Client: The site on this Actinomycetota response regulator transcription factor mixes exposed hydrophobic side chains with charges of both signs. How can a minibinder cover the greasy part while satisfying the charges?

Target sequence: MWILLIEDEPRIRAFIARGLGAEGFTVDERDDGQLGLRRALEVEYDLVVLDVHLPSLDGLSVLRVLSRQRPQLPVLILSGRSDLRTRLAAFSLGACDYLEKPFAFDELVARVRKHARRRAEPALQGSLL

Starting binder: MRLSRRDSARARALISAGYDYLYERVKRYGRRNGLSDAEVERIWARAFSRFLRILYAEQARAA

The predicted pose of the binder on its target:
Amino acid sequence: MWILLIEDEPRIRAFIARGLGAEGFTVDERDDGQLGLRRALEVEYDLVVLDVHLPSLDGLSVLRVLSRQRPQLPVLILSGRSDLRTRLAAFSLGACDYLEKPFAFDELVARVRKHARRRAEPALQGSLL
Amino acid sequence: MRLSRRDSARARALISAGYDYLYERVKRYGRRNGLSDAEVERIWARAFSRFLRILYAEQARAA
């Protein structure tokens, strides 16, 4: 399963990428909203993990474009801002889920598994159902 | 609730120090106990995420 991670804080980005890598995901990293957006439009990922607060193009702006151009691509929003307005904006723009920083690592993994698995529905279970 | 500019720099320094310290400790534990690289990374990721939650709770309380 291919994950695109868009996060500007180097240690947080490395922590997420390495942790998800240890869980068996293939993780591409970008530290810039515009570069992350371009990558998400060029490559077919199974899920995008997207920080709201990015230095060049903020994460909600990235999400807005992805919702329009890749409506089947699940986007999990990370936010350090714990307010209802940001949460509602994310879901209104089409985020599949929202996770407040700081988070438990196992919670991140559970949400990534849930939404990447849901998008990339397994082939028929080898049955003739 | 954003951290102040001074608190952000201090938090980033603590995050970086905790990142390296915890990874070294978990690697040593893994070597002693014959853990795979993946097991070490998972244990470290859990430990580091707990460290981050503690650090952010301390920052919020001080604010």

Consultant: The starting design uses two helices, the first mainly facing the target's R11 and R18, the second crossing its F15 and F105. Every structure and binding outcome here is computed, not measured.

Client: How does affinity change with Y19K, D20N, R42V and A45E together?

Consultant: It is predicted to be far lower, with no reliable pose. The binder's Y19 and D20 engage the target's R18 and R11, R42 bonds to its A22 backbone, and A45 touches its F15 and F105. Any of these replacements could be responsible, and we keep the start.

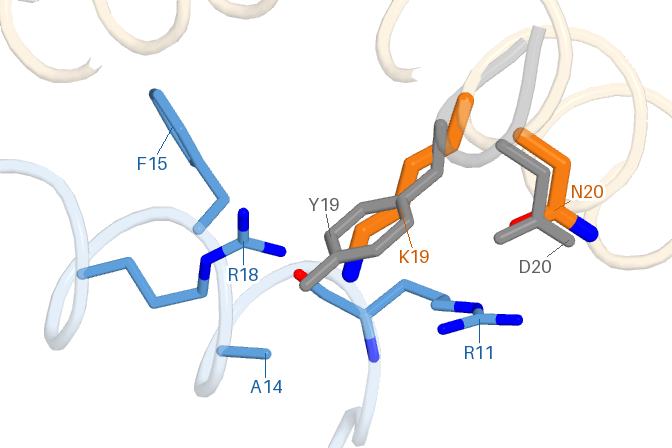
Y19K and D20N laid onto the earlier pose near target R11, F15 and R18, with old side chains gray, new ones orange and target residues blue. Dashes in these pictures mark polar contacts in a single prediction; the description keeps to bonds found in a majority of the models.

Client: Is W44F, in the second helix, a tighter or looser binder?

Consultant: Tighter, by prediction, and it becomes the working design. The tryptophan packs against target F15 and R18, whereas the smaller ring makes no lasting contact. A backbone hydrogen bond appears between binder M1 and target G80, but the contacts don't clearly explain the gain.

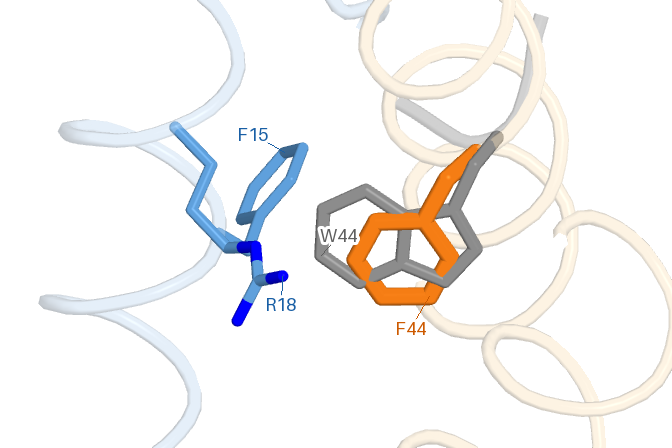
W44F beside target F15 and R18.

Client: Suppose we add R12K, S16D, E41D and A45W?

Consultant: Binding would probably weaken greatly, and no dependable pose emerges. The original residues touch target E9, R11, R18 and F15, respectively, so the cause could lie in either helix.

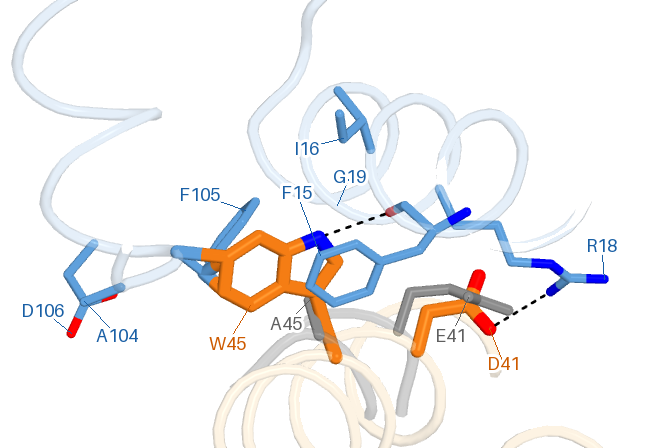
A45W and E41D near target F15, R18 and F105.

Client: How does A45W alone compare?

Consultant: Its predicted affinity is far lower, again without a settled pose. Alanine's methyl group sits against target F15 and F105, where an indole presumably cannot fit. This mutation could account for the previous result by itself.

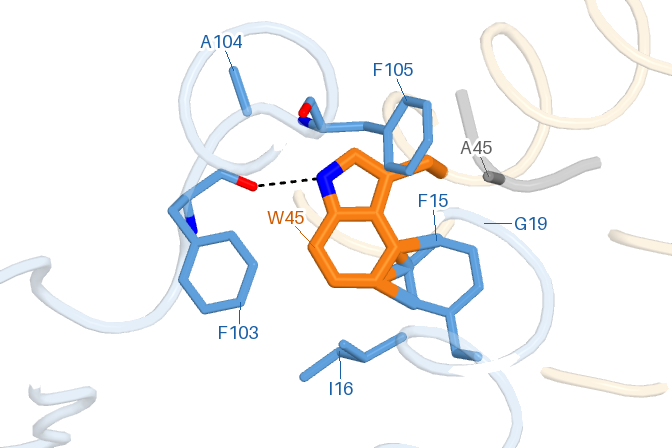
A45W among target F15, G19 and F105.

Client: Does E41K tighten or loosen binding?

Consultant: The prediction is much looser. Binder E41 forms a salt bridge with target R18, while lysine merely lies against it, and the M1 hydrogen bond also disappears. Although binder R42 gains a salt bridge to target E23, putting like charges together probably costs more.

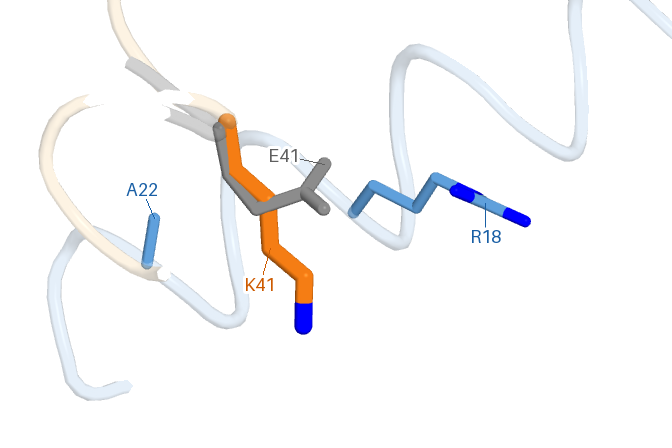
E41K beside target R18 and A22.

Client: What would D20W, Y23F, A38R and A45R do together?

Consultant: They would likely weaken binding sharply, leaving no trustworthy pose. The binder gives up the carboxylate pairing with target R11 and a hydroxyl bonding to R18, and adds bulky cations by target A22 and F15. Their effects can't be separated.

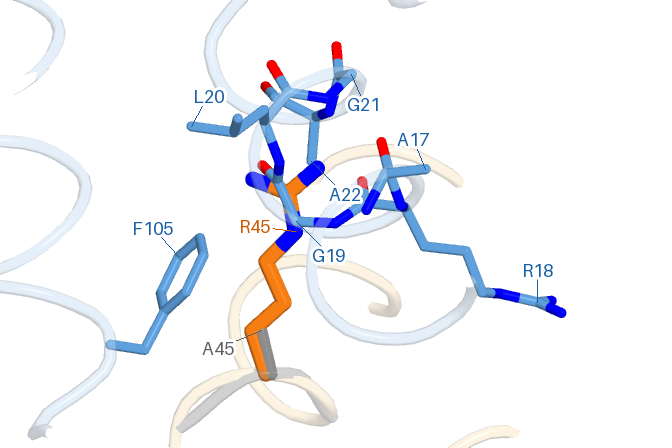
A45R laid onto the earlier pose near target R18, G19 and F105.

Client: How does affinity compare with only E41D?

Consultant: It is predicted to be higher, so we carry this forward. The shorter acid keeps the salt bridge to target R18. Binder A38 now meets target A22, R42 pairs with target E23, and F44 reaches target F15, though the M1 bond and I15's packing on target R11 go. The lysine variant shares several of these shifts, so retaining the negative charge seems important.

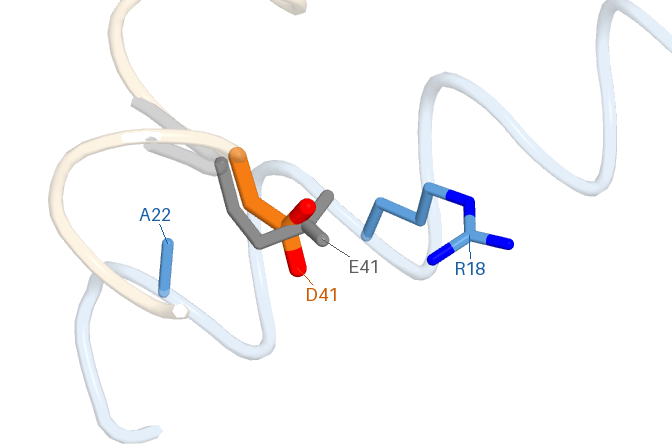
E41D beside target R18 and A22.

Client: Is Y56F tighter or looser?

Consultant: Neither; modelled affinity is about the same. Late in the second helix, the ring still rests on target P102 but loses K101, suggesting the hydroxyl adds little. Tyrosine stays.

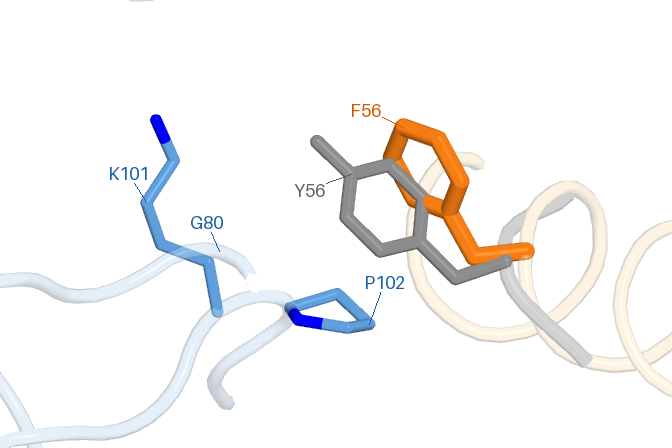
Y56F near target K101 and P102.

Client: Suppose we introduce R12W, Y19L, A45S and R46K?

Consultant: Binding is expected to fall steeply, with no convincing pose. Leucine cannot reproduce binder Y19's hydrogen bond to target R18, and serine puts a polar group against target F15 and F105. The arginines facing target E9 and D106 change too, so no single cause stands out.

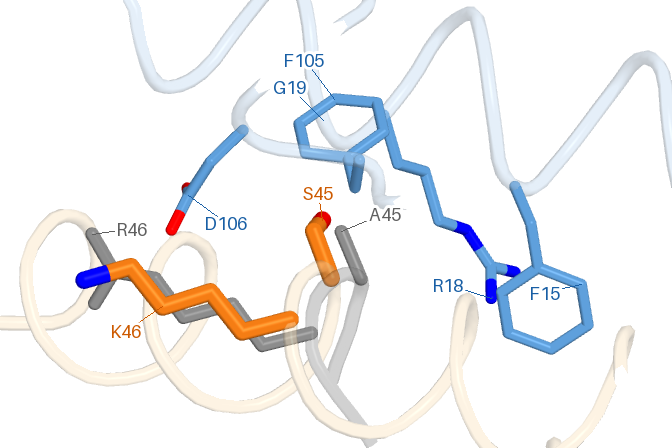
A45S and R46K near target F15, F105 and D106.

Client: What affinity would A45I have?

Consultant: Far lower, as predicted. Isoleucine keeps target F15 and F105 and adds G19, but binder A38 and F44 lose their packing, and R46 loses its salt bridge to target D106. The branched side chain seems to wedge the helix away.

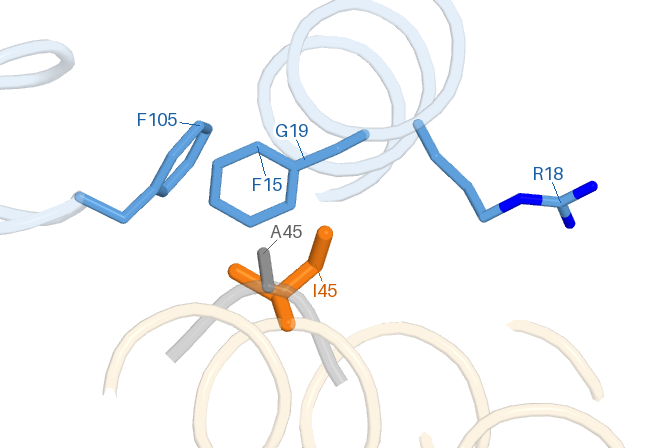
A45I against target F15, G19 and F105.

Client: Is I15F, in the first helix, tighter or looser?

Consultant: Looser, in the prediction. Isoleucine only grazes target R11 and I12, while phenylalanine packs against both and E9. However, binder Y19 loses target A14, F15 and its hydrogen bond to R18, apparently a poor trade.

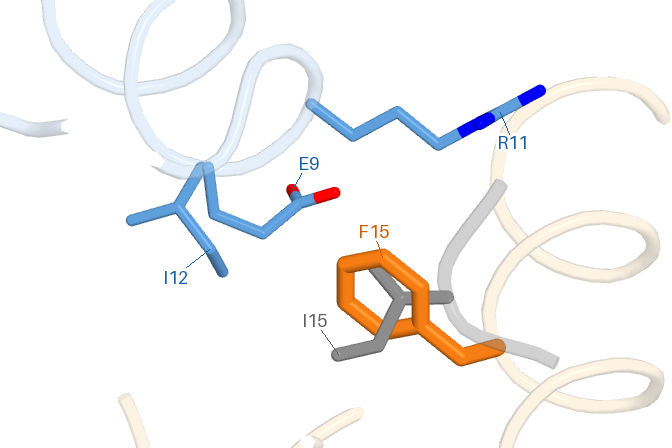
I15F beside target E9, R11 and I12.

Client: What would happen with F48W?

Consultant: Binding would probably weaken severely, and no clear pose is found. Binder F48 packs against target F15, and the larger ring plausibly overcrowds that spot.

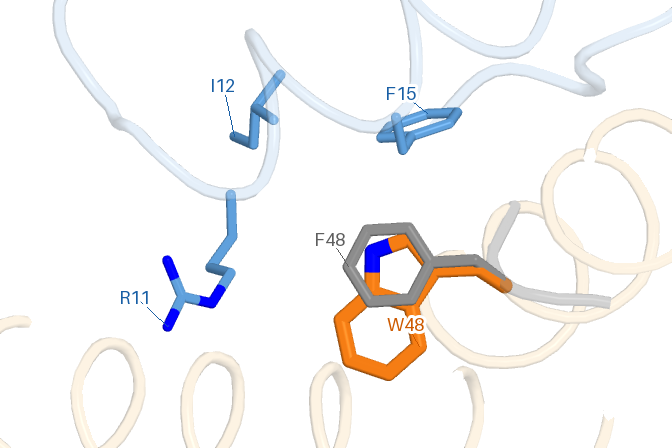
F48W near target R11, I12 and F15.

Client: How do R2E, R12K, R53I and Q59L compare as a set?

Consultant: Predicted affinity is higher, making this the working design. Binder positions 2 and 59 have no persistent contact before or after, and K12 only brushes target E9, where arginine packed. I53 keeps target P102 and F103, a nonpolar patch that may suit it better than arginine, but no mutation can be credited individually.

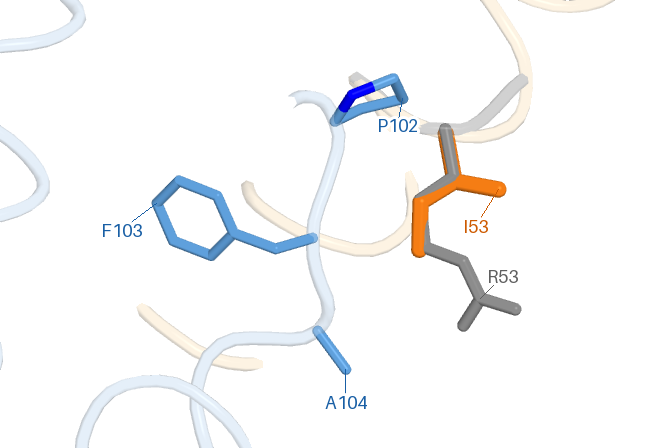
R53I near target P102, F103 and A104.

Client: Do M1N, R42K, L52A and I53V make it tighter or looser?

Consultant: Much looser, computationally. Binder N1 loses a faint contact with target R81. K42 keeps the salt bridge to target E23 but not the A22 backbone bond, and A52 no longer reaches target I12 and F15, while V53 retains its partners. Binder Y19 and F44 also lose contacts, so the damage looks widespread.

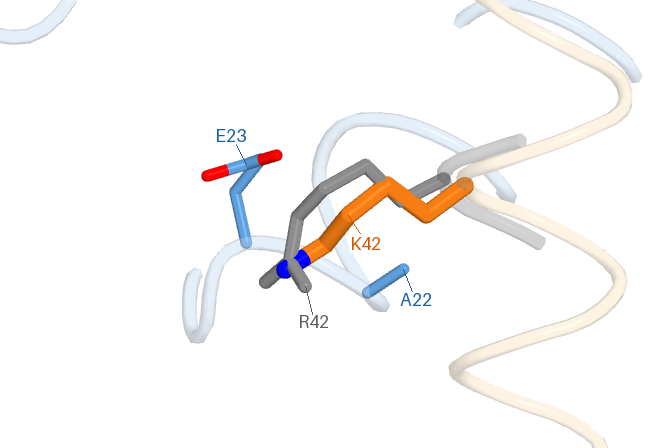
R42K beside target A22 and E23.

Client: Suppose we make K12Q, D20V, R42D and F48H?

Consultant: Binding would likely drop greatly, with no credible pose. The mutations remove a cation near target E9 and the partner of R11, set an acid against E23, and bring a more polar ring to F15. Each could contribute.

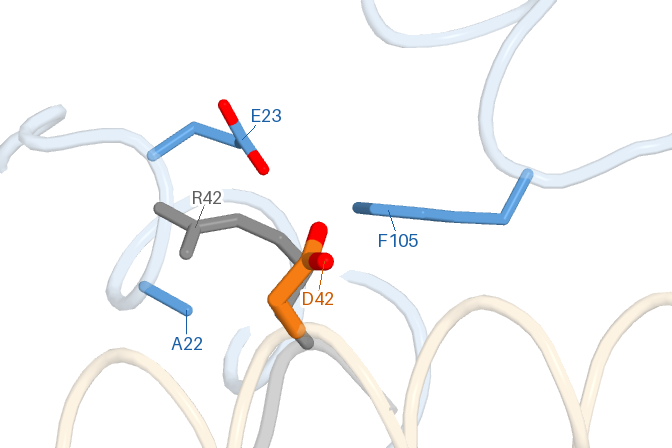
R42D laid onto the earlier pose near target A22 and E23.

Client: Where does affinity land with A45Y?

Consultant: Far lower by prediction, and the pose is unresolved. Like tryptophan and isoleucine, tyrosine probably exceeds the room alanine occupies against target F15 and F105.

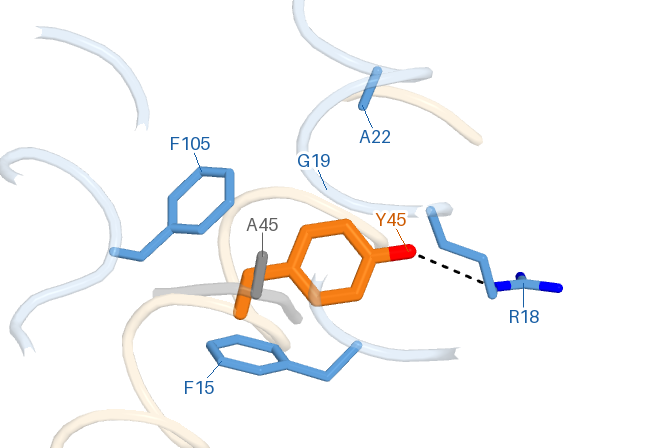
A45Y among target F15, G19 and F105.

Client: Is S49G, one helical turn along, tighter or looser?

Consultant: Neither, as modelled. Serine packs against target F15, A104 and F105 and bonds to the F105 backbone, while glycine just skims F15 and F103. Those lost contacts seem dispensable, though we keep serine.

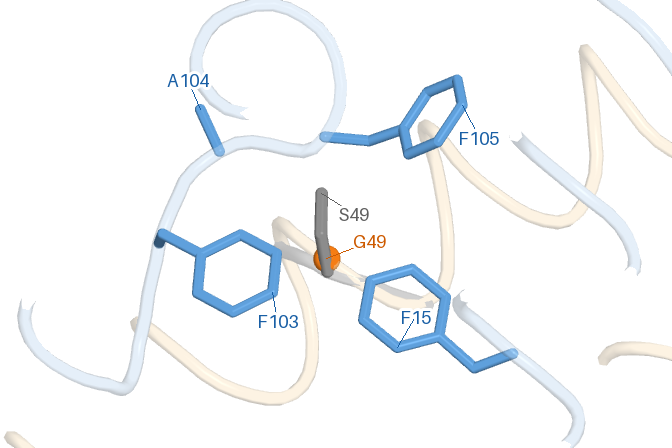
S49G near target F15, A104 and F105.

Client: What would S49W do?

Consultant: It would probably weaken binding drastically, with no well-defined pose. Since glycine is tolerated, crowding against target F15 and F105 is a likelier cause than the missing hydrogen bond.

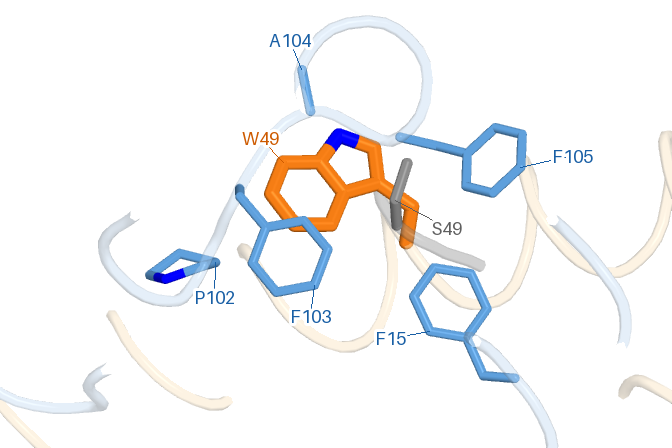
S49W among target F15, F103 and F105.

Client: How does the reversal K12R compare?

Consultant: Predicted affinity is roughly unchanged, although arginine restores packing against target E9. Lysine stays, and the earlier gain probably came from the mutations accompanying R12K.

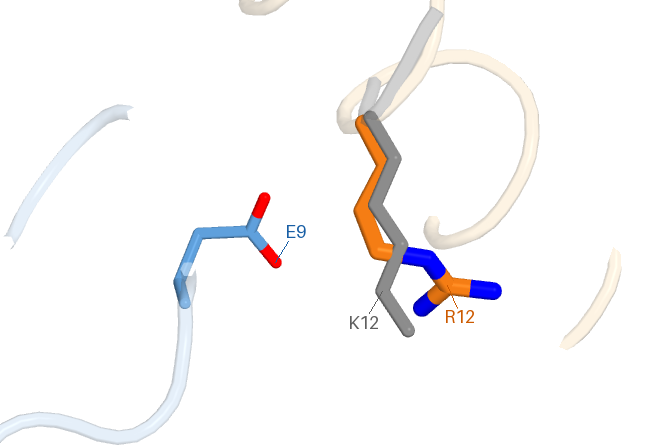
K12R beside target E9.

Client: Which design is best overall?

Consultant: The one carrying R2E, R12K, E41D, W44F, R53I and Q59L. Its predicted binding is far better than the start's, with a confidently modelled interface.

Final binder: MELSRRDSARAKALISAGYDYLYERVKRYGRRNGLSDAEVDRIFARAFSRFLIILYAELARAA

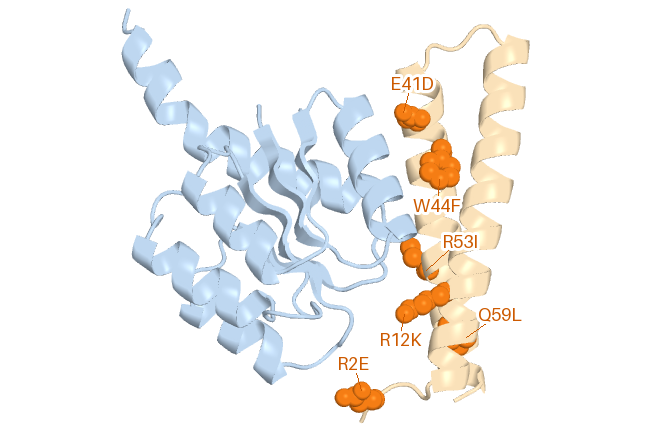
The final complex, with the target pale blue, the binder pale orange and the changed side chains as orange spheres.

Client: So what does this target want?

Consultant: The predictions favor a close, uncrowded fit over its F15 and F105. On the binder, that means alanine at 45, serine or glycine at 49, and phenylalanine over tryptophan at 44 and 48. L52 covers target I12 and F15, while I53 and an aromatic at 56 cover the loop around target P102.

Around that core, they favor an acid at binder 41, preferably aspartate, near target R18, which binder Y19 and Y23 also hydrogen-bond. The best design pairs binder D20, R42 and R46 with target R11, E23 and D106, respectively, though none of these is varied alone. Avoid a positive charge at binder 41 and added bulk at 15, 45, 48 or 49, where even new contacts can come at the expense of existing ones.